# Nanobody substitutions against a PilZ domain-containing protein

The target was a PilZ domain-containing protein from Alphaproteobacteria.

Target sequence: MTNNRTFVRIQTGGRISTTGKIFADSRSPTIDCTVIDLSARGACLDVHGTVEIPKRFTFLHGGLKKSCRILWQKGRRIGVSF

Starting nanobody, numbered sequentially along the chain: EVKLVESGGGLVQPGGSLRLSCAASGFTFSGYLDGWYRQTPGKQRDLVADILNDGSIKYGDSVKGRFTISRDNTKNTVYLQMNSLKPEDTAVYYCARIGYQGEKFYEYWGQGTQVTVSS

Here is the predicted structure of the unmutated complex.
Amino acid sequence: MTNNRTFVRIQTGGRISTTGKIFADSRSPTIDCTVIDLSARGACLDVHGTVEIPKRFTFLHGGLKKSCRILWQKGRRIGVSF
Amino acid sequence: EVKLVESGGGLVQPGGSLRLSCAASGFTFSGYLDGWYRQTPGKQRDLVADILNDGSIKYGDSVKGRFTISRDNTKNTVYLQMNSLKPEDTAVYYCARIGYQGEKFYEYWGQGTQVTVSS
């Protein structure tokens, strides 16, 4: 129906860096991550290591910083909204 | 079938109030947010407010202190209370549910409701 549009947002228009960093707070080392999926409004990240990630954090990717909030987490994978 | 149905738009004088509603049905997301966005002709949709499924909230800078987002989980409905309305709040307001099914990111949008603030 016209009111229920669905967008599948796997945004890979050209080469996209698959590496990123998570800045959880200023007193902790940055955490490396792999970008699994990226769109204008969110990303799925594979977080390296065993460090617990706060619900809100800064994501560095491609020279840009994005404020993130976790929507979904399973194991090392997290889905975030910007 | 997923649905988002907005209601509550209309014409109001500056300084007035409106309450928008967005009823959601049919979703199977494991993690999501509900949000209100607004758009004027020729411009991109701007965030007005969102609320995550854990209850945390974010507002656009231009509406902080005037607008309040809330959600009634028993009715699966999200609301936007708009107080102290200004002419620059005139726009089409869209409800959206945005989130994940598995590792895939999805956005569902309503058709929008017009809000007009004019004397």

All structures, and all verdicts on whether a substitution strengthened, weakened or maintained binding, were computed rather than measured.

## CDR3, CDR2 and the surface around target Leu71

The first step changed binder glycine 99 to leucine, and the predicted effect was strongly negative. Gly99, in CDR3, had only grazed target Leu71, and with leucine the nanobody could not be placed reliably on the target. The loop may have needed glycine's small size or backbone freedom.

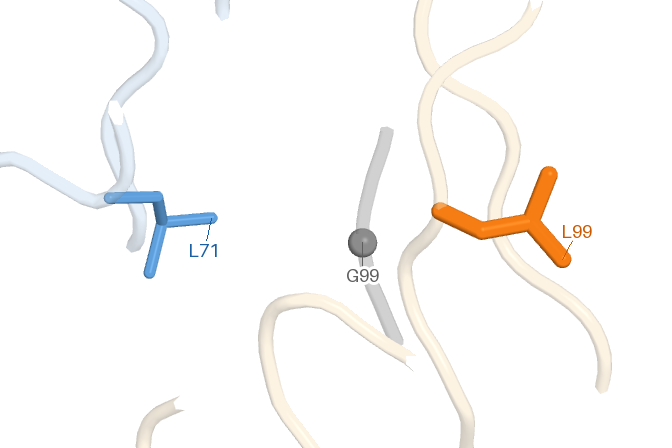
Glycine 99 to leucine, with the old residue in gray, the new one in orange and target Leu71 in blue. The close-ups each come from a single predicted structure, whose polar contacts are dashed; the text counts only contacts that most of the models share.

Changing tyrosine 100 to arginine and tyrosine 108 to serine, both in CDR3, was predicted to be damaging. Tyr100 had rested against target Ala43, Leu71, Gly79 and Val80 and hydrogen-bonded to the backbone of Ala43 and Val80, whereas Tyr108 only brushed target Arg5 and Thr6. No dependable binding mode emerged. A charge on that nonpolar patch was the likelier cause, though the substitutions were not separated.

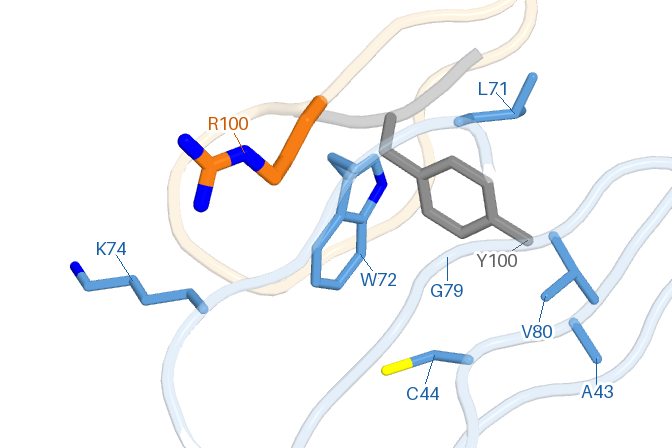
Tyrosine 100 to arginine, among target residues including Ala43, Leu71, Trp72 and Val80.

The next step paired aspartate 54 to asparagine in CDR2 with tyrosine 106 to lysine in CDR3, and was predicted to be tolerated. The salt bridge from Asp54 to target Lys55 gave way to faint contact with target Lys55 and Ile70, so it appeared dispensable. Binder position 106 had no stable partner before or after. Neither substitution was kept.

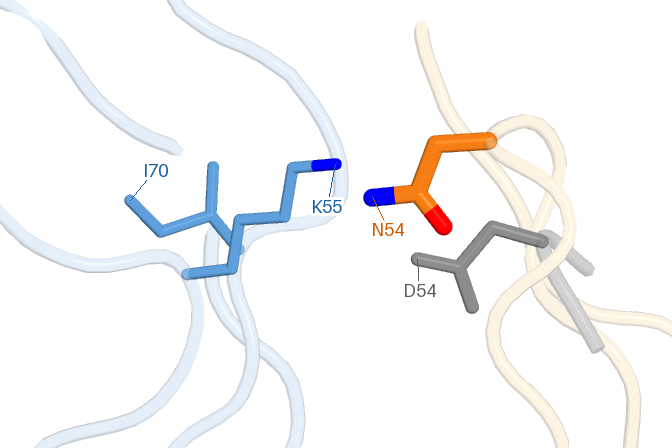
Aspartate 54 to asparagine, beside target Lys55 and Ile70.

With glycine 99 to histidine, the nanobody was expected to be a much weaker binder. The light touch on target Leu71 was replaced by no credible pose at all. Since an aliphatic side chain and a polar ring fared alike, the constraint in this part of CDR3 was probably space or loop shape.

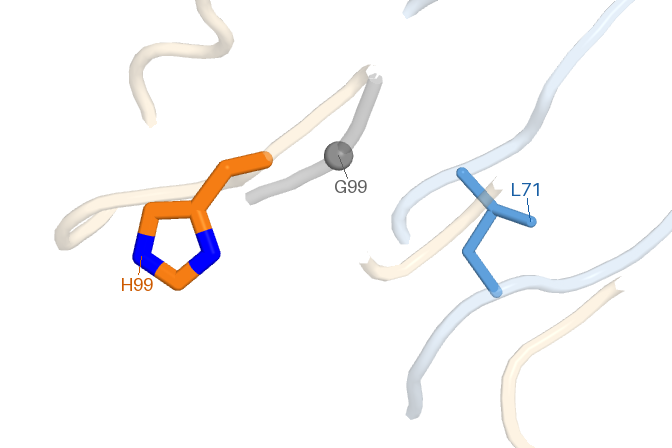
Glycine 99 to histidine, near target Leu71.

## The charged contacts and their neighbors

Leucine 33 to valine in CDR1, together with lysine 58 to isoleucine in CDR2, was predicted to be severely damaging. Leu33 had leaned on target Leu71, and Lys58 had lain against target Arg69 despite their shared charge. The variant's placement was uncertain. Lost packing may have outweighed any relief from repulsion, but either substitution could have been responsible.

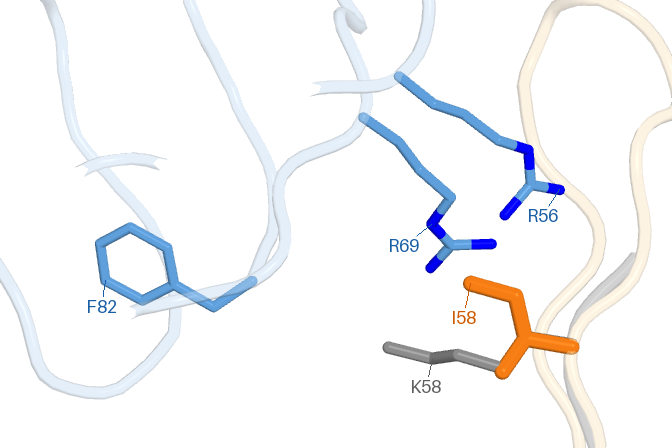
Lysine 58 to isoleucine, laid onto the earlier design's pose, with target Arg56, Arg69 and Phe82.

Lengthening binder aspartate 54 to glutamate had a neutral predicted effect. The charge was preserved, yet the salt bridge to target Lys55 disappeared and Glu54 found no lasting partner. Elsewhere, binder Tyr108 settled against target Asn4. This again suggested that the bridge mattered little, and the starting design remained the best design so far.

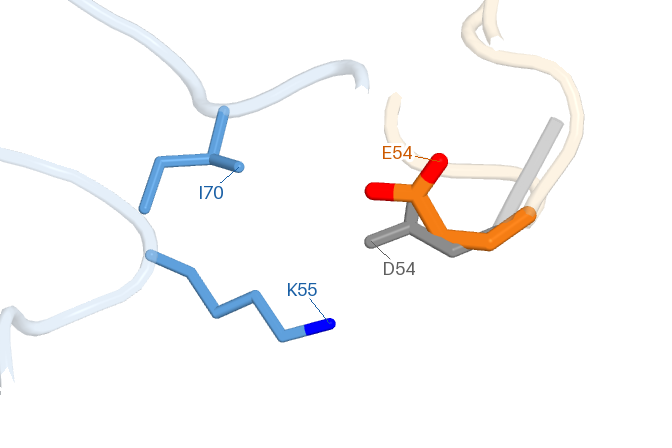
Aspartate 54 to glutamate, with target Lys55 and Ile70.

For glutamate 107 to arginine in CDR3, the predicted effect was strongly negative. Glu107 had both lain against target Arg41 and formed a salt bridge with it, and reversing the charge left no well-defined complex. Binder Phe105 and Trp109 also leaned on that arginine, so repulsion there could have unsettled a whole cluster of contacts.

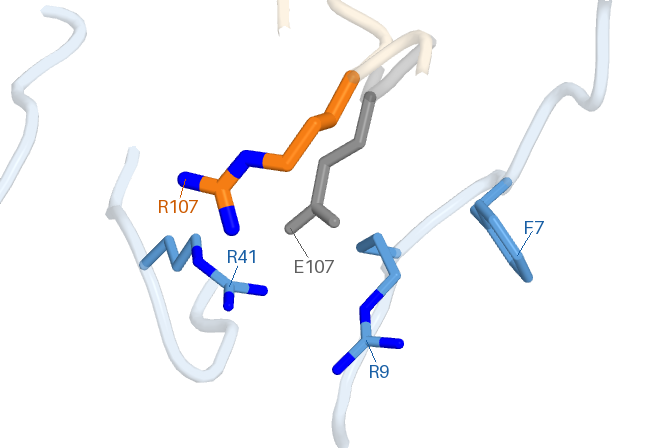
Glutamate 107 to arginine, overlaid on the earlier pose, with target Phe7, Arg9 and Arg41.

A variant carrying tyrosine 100 to arginine and glutamate 103 to arginine was expected to be a far weaker binder. In CDR3, Tyr100 had covered the nonpolar patch, while Glu103 had contacted target Cys44 and Trp72 and paired with target Arg77. No reliable pose remained. The penalty exceeded that of the earlier Arg100 variant, plausibly because a positive charge now also faced Arg77.

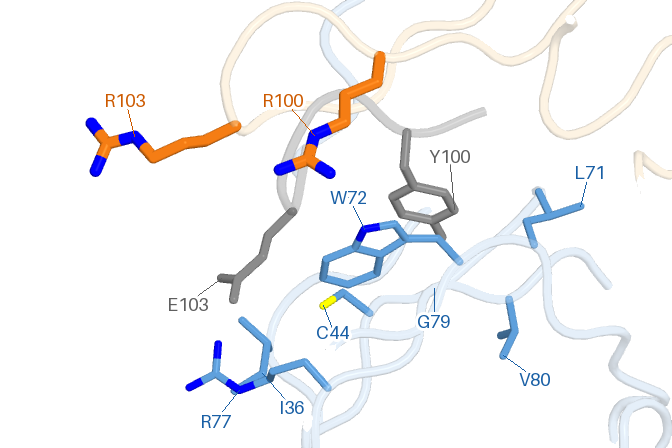
Tyrosine 100 to arginine and glutamate 103 to arginine, overlaid on the earlier pose, with target Cys44, Leu71, Trp72 and Arg77.

Tyrosine 106 to arginine with tyrosine 108 to serine was predicted to be tolerated. Binder position 106 still had no regular partner, Ser108 gave up the tyrosine's slight contact with target Arg5 and Thr6, and binder Phe105 picked up target Ser39. The pair was not kept, but it pointed to Arg100 as the problem when Ser108 was first tried.

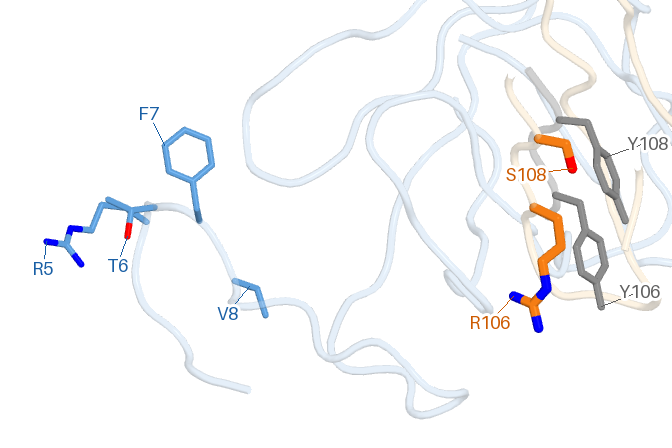
Tyrosine 106 to arginine and tyrosine 108 to serine, with target Arg5, Thr6, Phe7 and Val8.

Combining lysine 58 to tryptophan with glutamate 103 to asparagine had a large negative predicted effect. Binder Lys58 had lain along target Arg69, and binder Glu103 had formed the salt bridge to target Arg77. The variant could not be positioned with any certainty. A bulky ring in CDR2, the missing charge in CDR3, or both could have accounted for this.

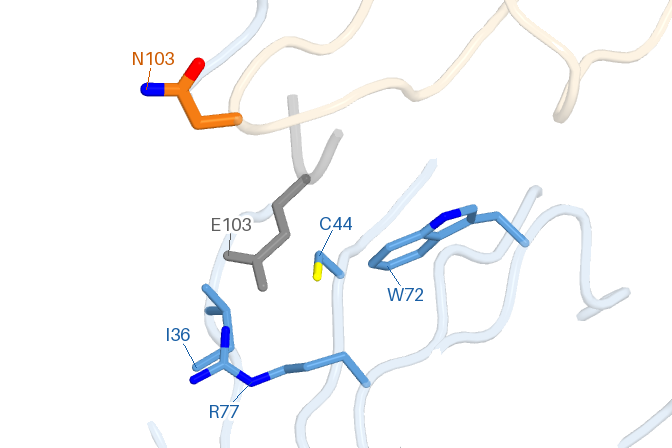
Glutamate 103 to asparagine, laid onto the earlier pose, with target Ile36, Cys44, Trp72 and Arg77.

Changing isoleucine 57 to glutamate in CDR2 left predicted binding about the same. Both side chains only skimmed target Arg56, and the new acid formed no salt bridge. Proximity to a basic residue was apparently insufficient, and the substitution was not carried forward.

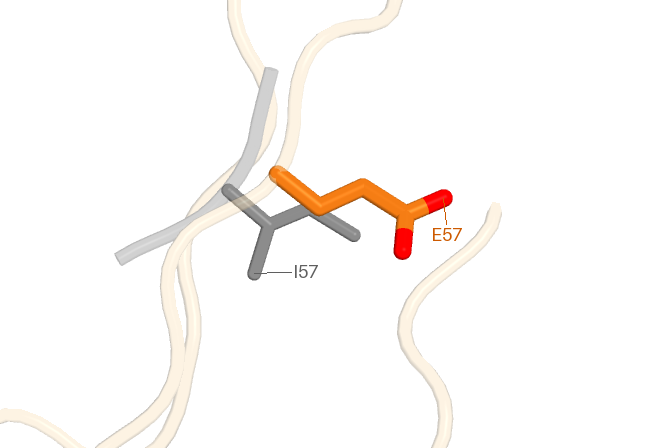
Isoleucine 57 to glutamate, with no target residue near enough to be drawn.

## The three loops along the target's strands

Tyrosine 32 to lysine in CDR1 and tyrosine 100 to valine in CDR3 were together predicted to be highly damaging. Tyr32 had made only glancing contact with target Leu71, while Tyr100 had spanned the nonpolar patch. The variant had no convincing pose. Valine may have been too short to cover the patch, although the added lysine could also have contributed.

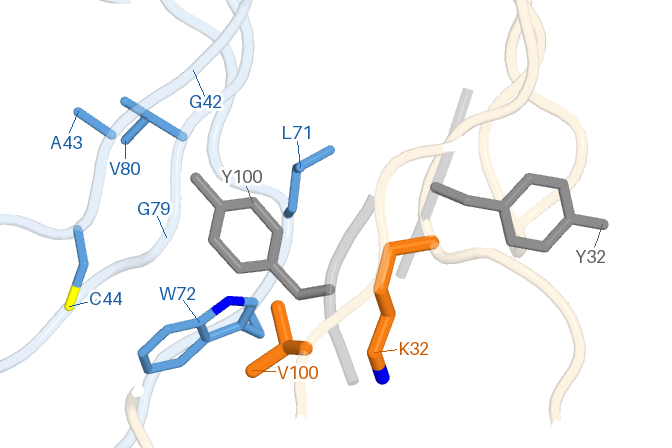
Tyrosine 32 to lysine and tyrosine 100 to valine, with target Ala43, Leu71, Trp72 and Val80.

Serine 56 to aspartate in CDR2 was predicted to be advantageous. Serine had scarcely reached target Arg56, whereas aspartate formed salt bridges with target Arg56 and Arg69 and lay against Lys55. An acid seemed well placed in this basic cluster, enough to offset binder Leu33 leaving target Leu71 and binder Lys104 approaching the like-charged target Arg9. This variant became the best design so far, and later steps all carried Asp56.

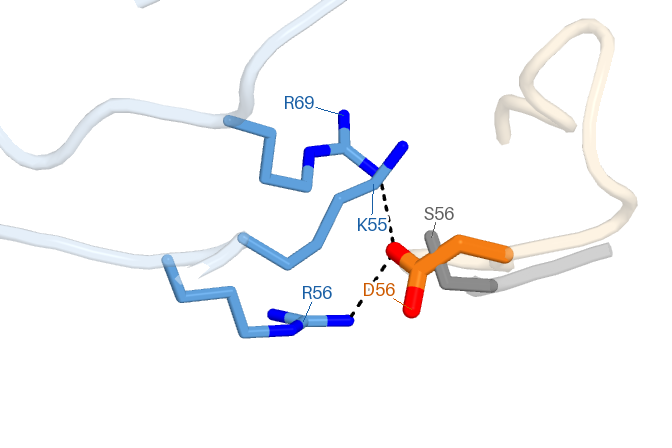
Serine 56 to aspartate, with target Lys55, Arg56 and Arg69.

On that background, tyrosine 32 to asparagine plus phenylalanine 105 to tyrosine was expected to give a weaker binder. Asn32 sat more closely against target Leu71, and Tyr105 exchanged contact with target Arg41 and Gly42 for packing and a hydrogen bond with Ser39. Meanwhile, binder Tyr100 lost its contact with target Leu71 and its hydrogen bond to the Val80 backbone. The new contacts seemingly did not repay those losses, and the pair was dropped.

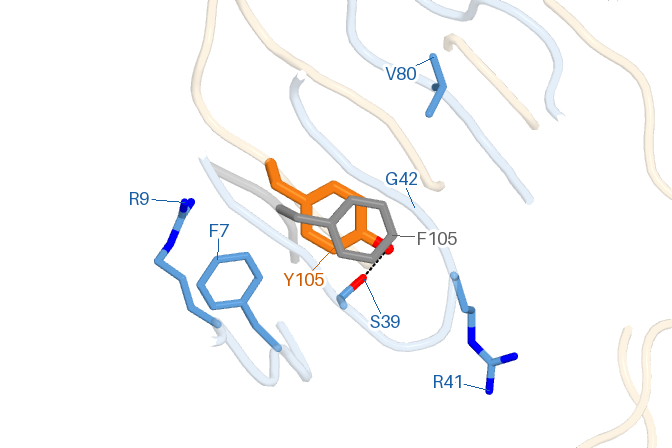
Phenylalanine 105 to tyrosine, among target residues including Ser39, Arg41 and Gly42.

The predicted effect of glycine 31 to tryptophan, in CDR1, was negative. Gly31 had lightly touched target Leu71 and Trp72, but the large ring found no stable contact. Binder Tyr32 moved against those residues and binder Lys58 hydrogen-bonded to the backbone of target Phe82, while binder Glu103 lost its packing against Trp72. These mixed changes did not clearly explain the result, and glycine stayed.

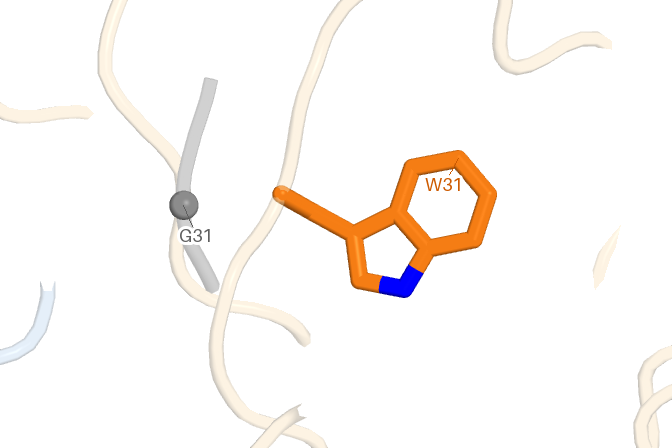
Glycine 31 to tryptophan, with the old binder laid onto the new pose and no target residue close enough to be drawn.

## CDR3 and the nonpolar patch

Leucine 52 to isoleucine in CDR2, combined with tyrosine 100 to leucine in CDR3, had a positive predicted effect. Ile52 kept the same target partners, Arg69 and Leu71. Leu100 gave up the packing and backbone hydrogen bonds at target Ala43 and Val80, retained Leu71, Gly79 and Trp72 (which the tyrosine had also reached by then), and added Cys44.

Elsewhere, binder Leu33 regained target Leu71, binder Ile98 met target Arg41, and the backbone of binder Phe105 hydrogen-bonded to target Asp37. A fully nonpolar side chain may have suited the patch better, but neither substitution could be credited alone. Both entered the best design so far.

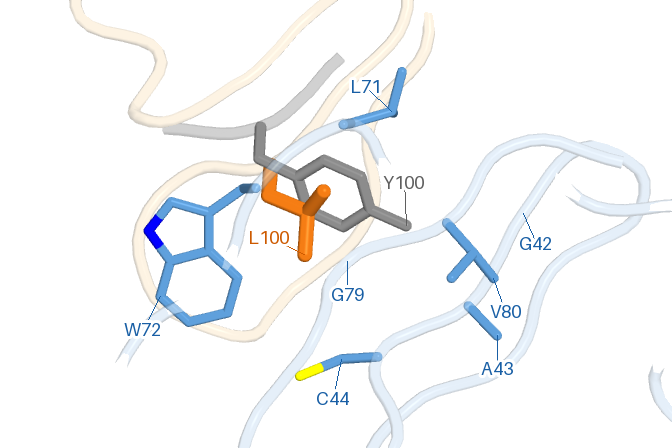
Tyrosine 100 to leucine, among target residues including Cys44, Leu71, Trp72 and Gly79.

With isoleucine 98 to leucine and leucine 100 to phenylalanine, both in CDR3, the design was expected to be a stronger binder. Phe100 kept the leucine's contacts and recovered target Ala43 and Val80. Leu98 only brushed target Arg41 and Leu71, where isoleucine had pressed against Arg41. Binder Glu103 returned to target Trp72, binder Phe105 traded target Asp37 and Ala43 for Ser81, and binder Leu33 slipped off target Leu71. Fuller coverage of the patch by the ring was a plausible explanation, though it was not tested separately. Both substitutions were carried forward.

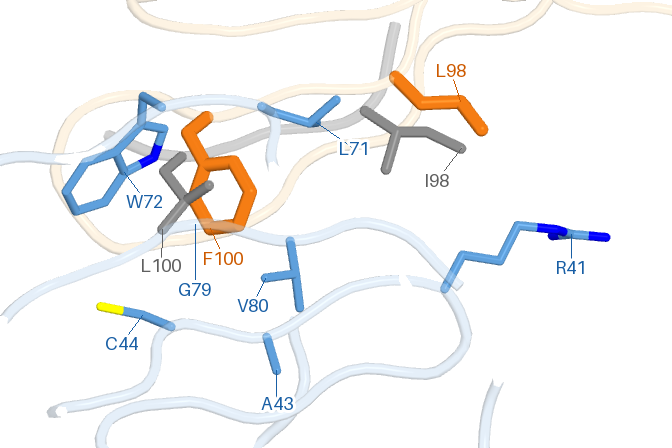
Isoleucine 98 to leucine and leucine 100 to phenylalanine, with target Arg41, Ala43, Cys44, Leu71, Trp72 and Val80.

Phenylalanine 100 to arginine with tyrosine 106 to isoleucine was predicted to be severely damaging. Of the ring's target partners, Arg100 kept only Trp72. Tyr106 had by then come to rest on target Arg5, whereas Ile106 merely grazed target Thr6 and Phe7. The nanobody shifted, bringing its Tyr32 onto target Leu71 and Trp72, while its Phe105 left target Arg41 and Ser81 and its Asp56 left target Lys55. As in the other Arg100 variants, charge on the nonpolar patch was the likely cause. Neither substitution was kept.

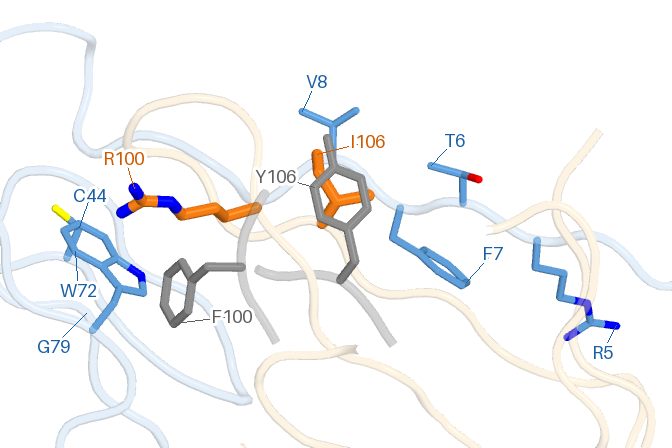
Phenylalanine 100 to arginine and tyrosine 106 to isoleucine, with target Arg5, Thr6, Phe7, Cys44 and Trp72.

## The interface as a whole

The best design overall differed from the start by leucine 52 to isoleucine, serine 56 to aspartate, isoleucine 98 to leucine and tyrosine 100 to phenylalanine. It was expected to be a much stronger binder than the start, and its interface was modelled with confidence.

Final sequence: EVKLVESGGGLVQPGGSLRLSCAASGFTFSGYLDGWYRQTPGKQRDLVADIINDGDIKYGDSVKGRFTISRDNTKNTVYLQMNSLKPEDTAVYYCARLGFQGEKFYEYWGQGTQVTVSS

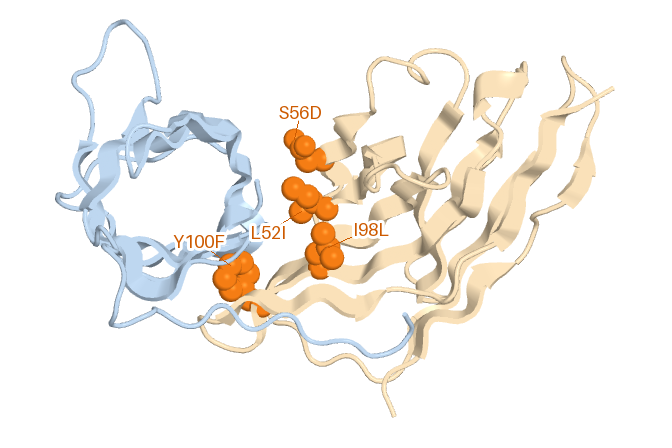
The whole final complex, with the target in pale blue, the binder in pale orange and side chains that differ from the start as orange spheres.

The predictions favored a sizeable nonpolar side chain at binder position 100, covering target Ala43, Cys44, Leu71, Trp72, Gly79 and Val80. Phenylalanine filled that role in the best design, without tyrosine's hydrogen bonds. Around it, they favored binder acids that reached the target's arginines: Asp56 for Arg56 and Arg69, Glu107 for Arg41 and, on the evidence of paired substitutions, Glu103 for Arg77. Binder Asp50 also paired with target Arg69, and framework Trp109 lay against target Arg41, but neither was varied.

The favored nanobody also kept glycine at 31 and 99, an aliphatic residue at 52, and Phe105 against target Arg41 and Gly42. Its positions 54, 57, 106 and 108 accepted changes in the starting design, although Tyr106 and Tyr108 later contacted the target's N-terminal segment. The predictions argued against bulk at binder positions 31 and 99 and against arginine at 107. Less directly, they disfavored arginine or valine at 100, loss of the acid at 103 and replacement of Lys58, each of which was tried only alongside another substitution.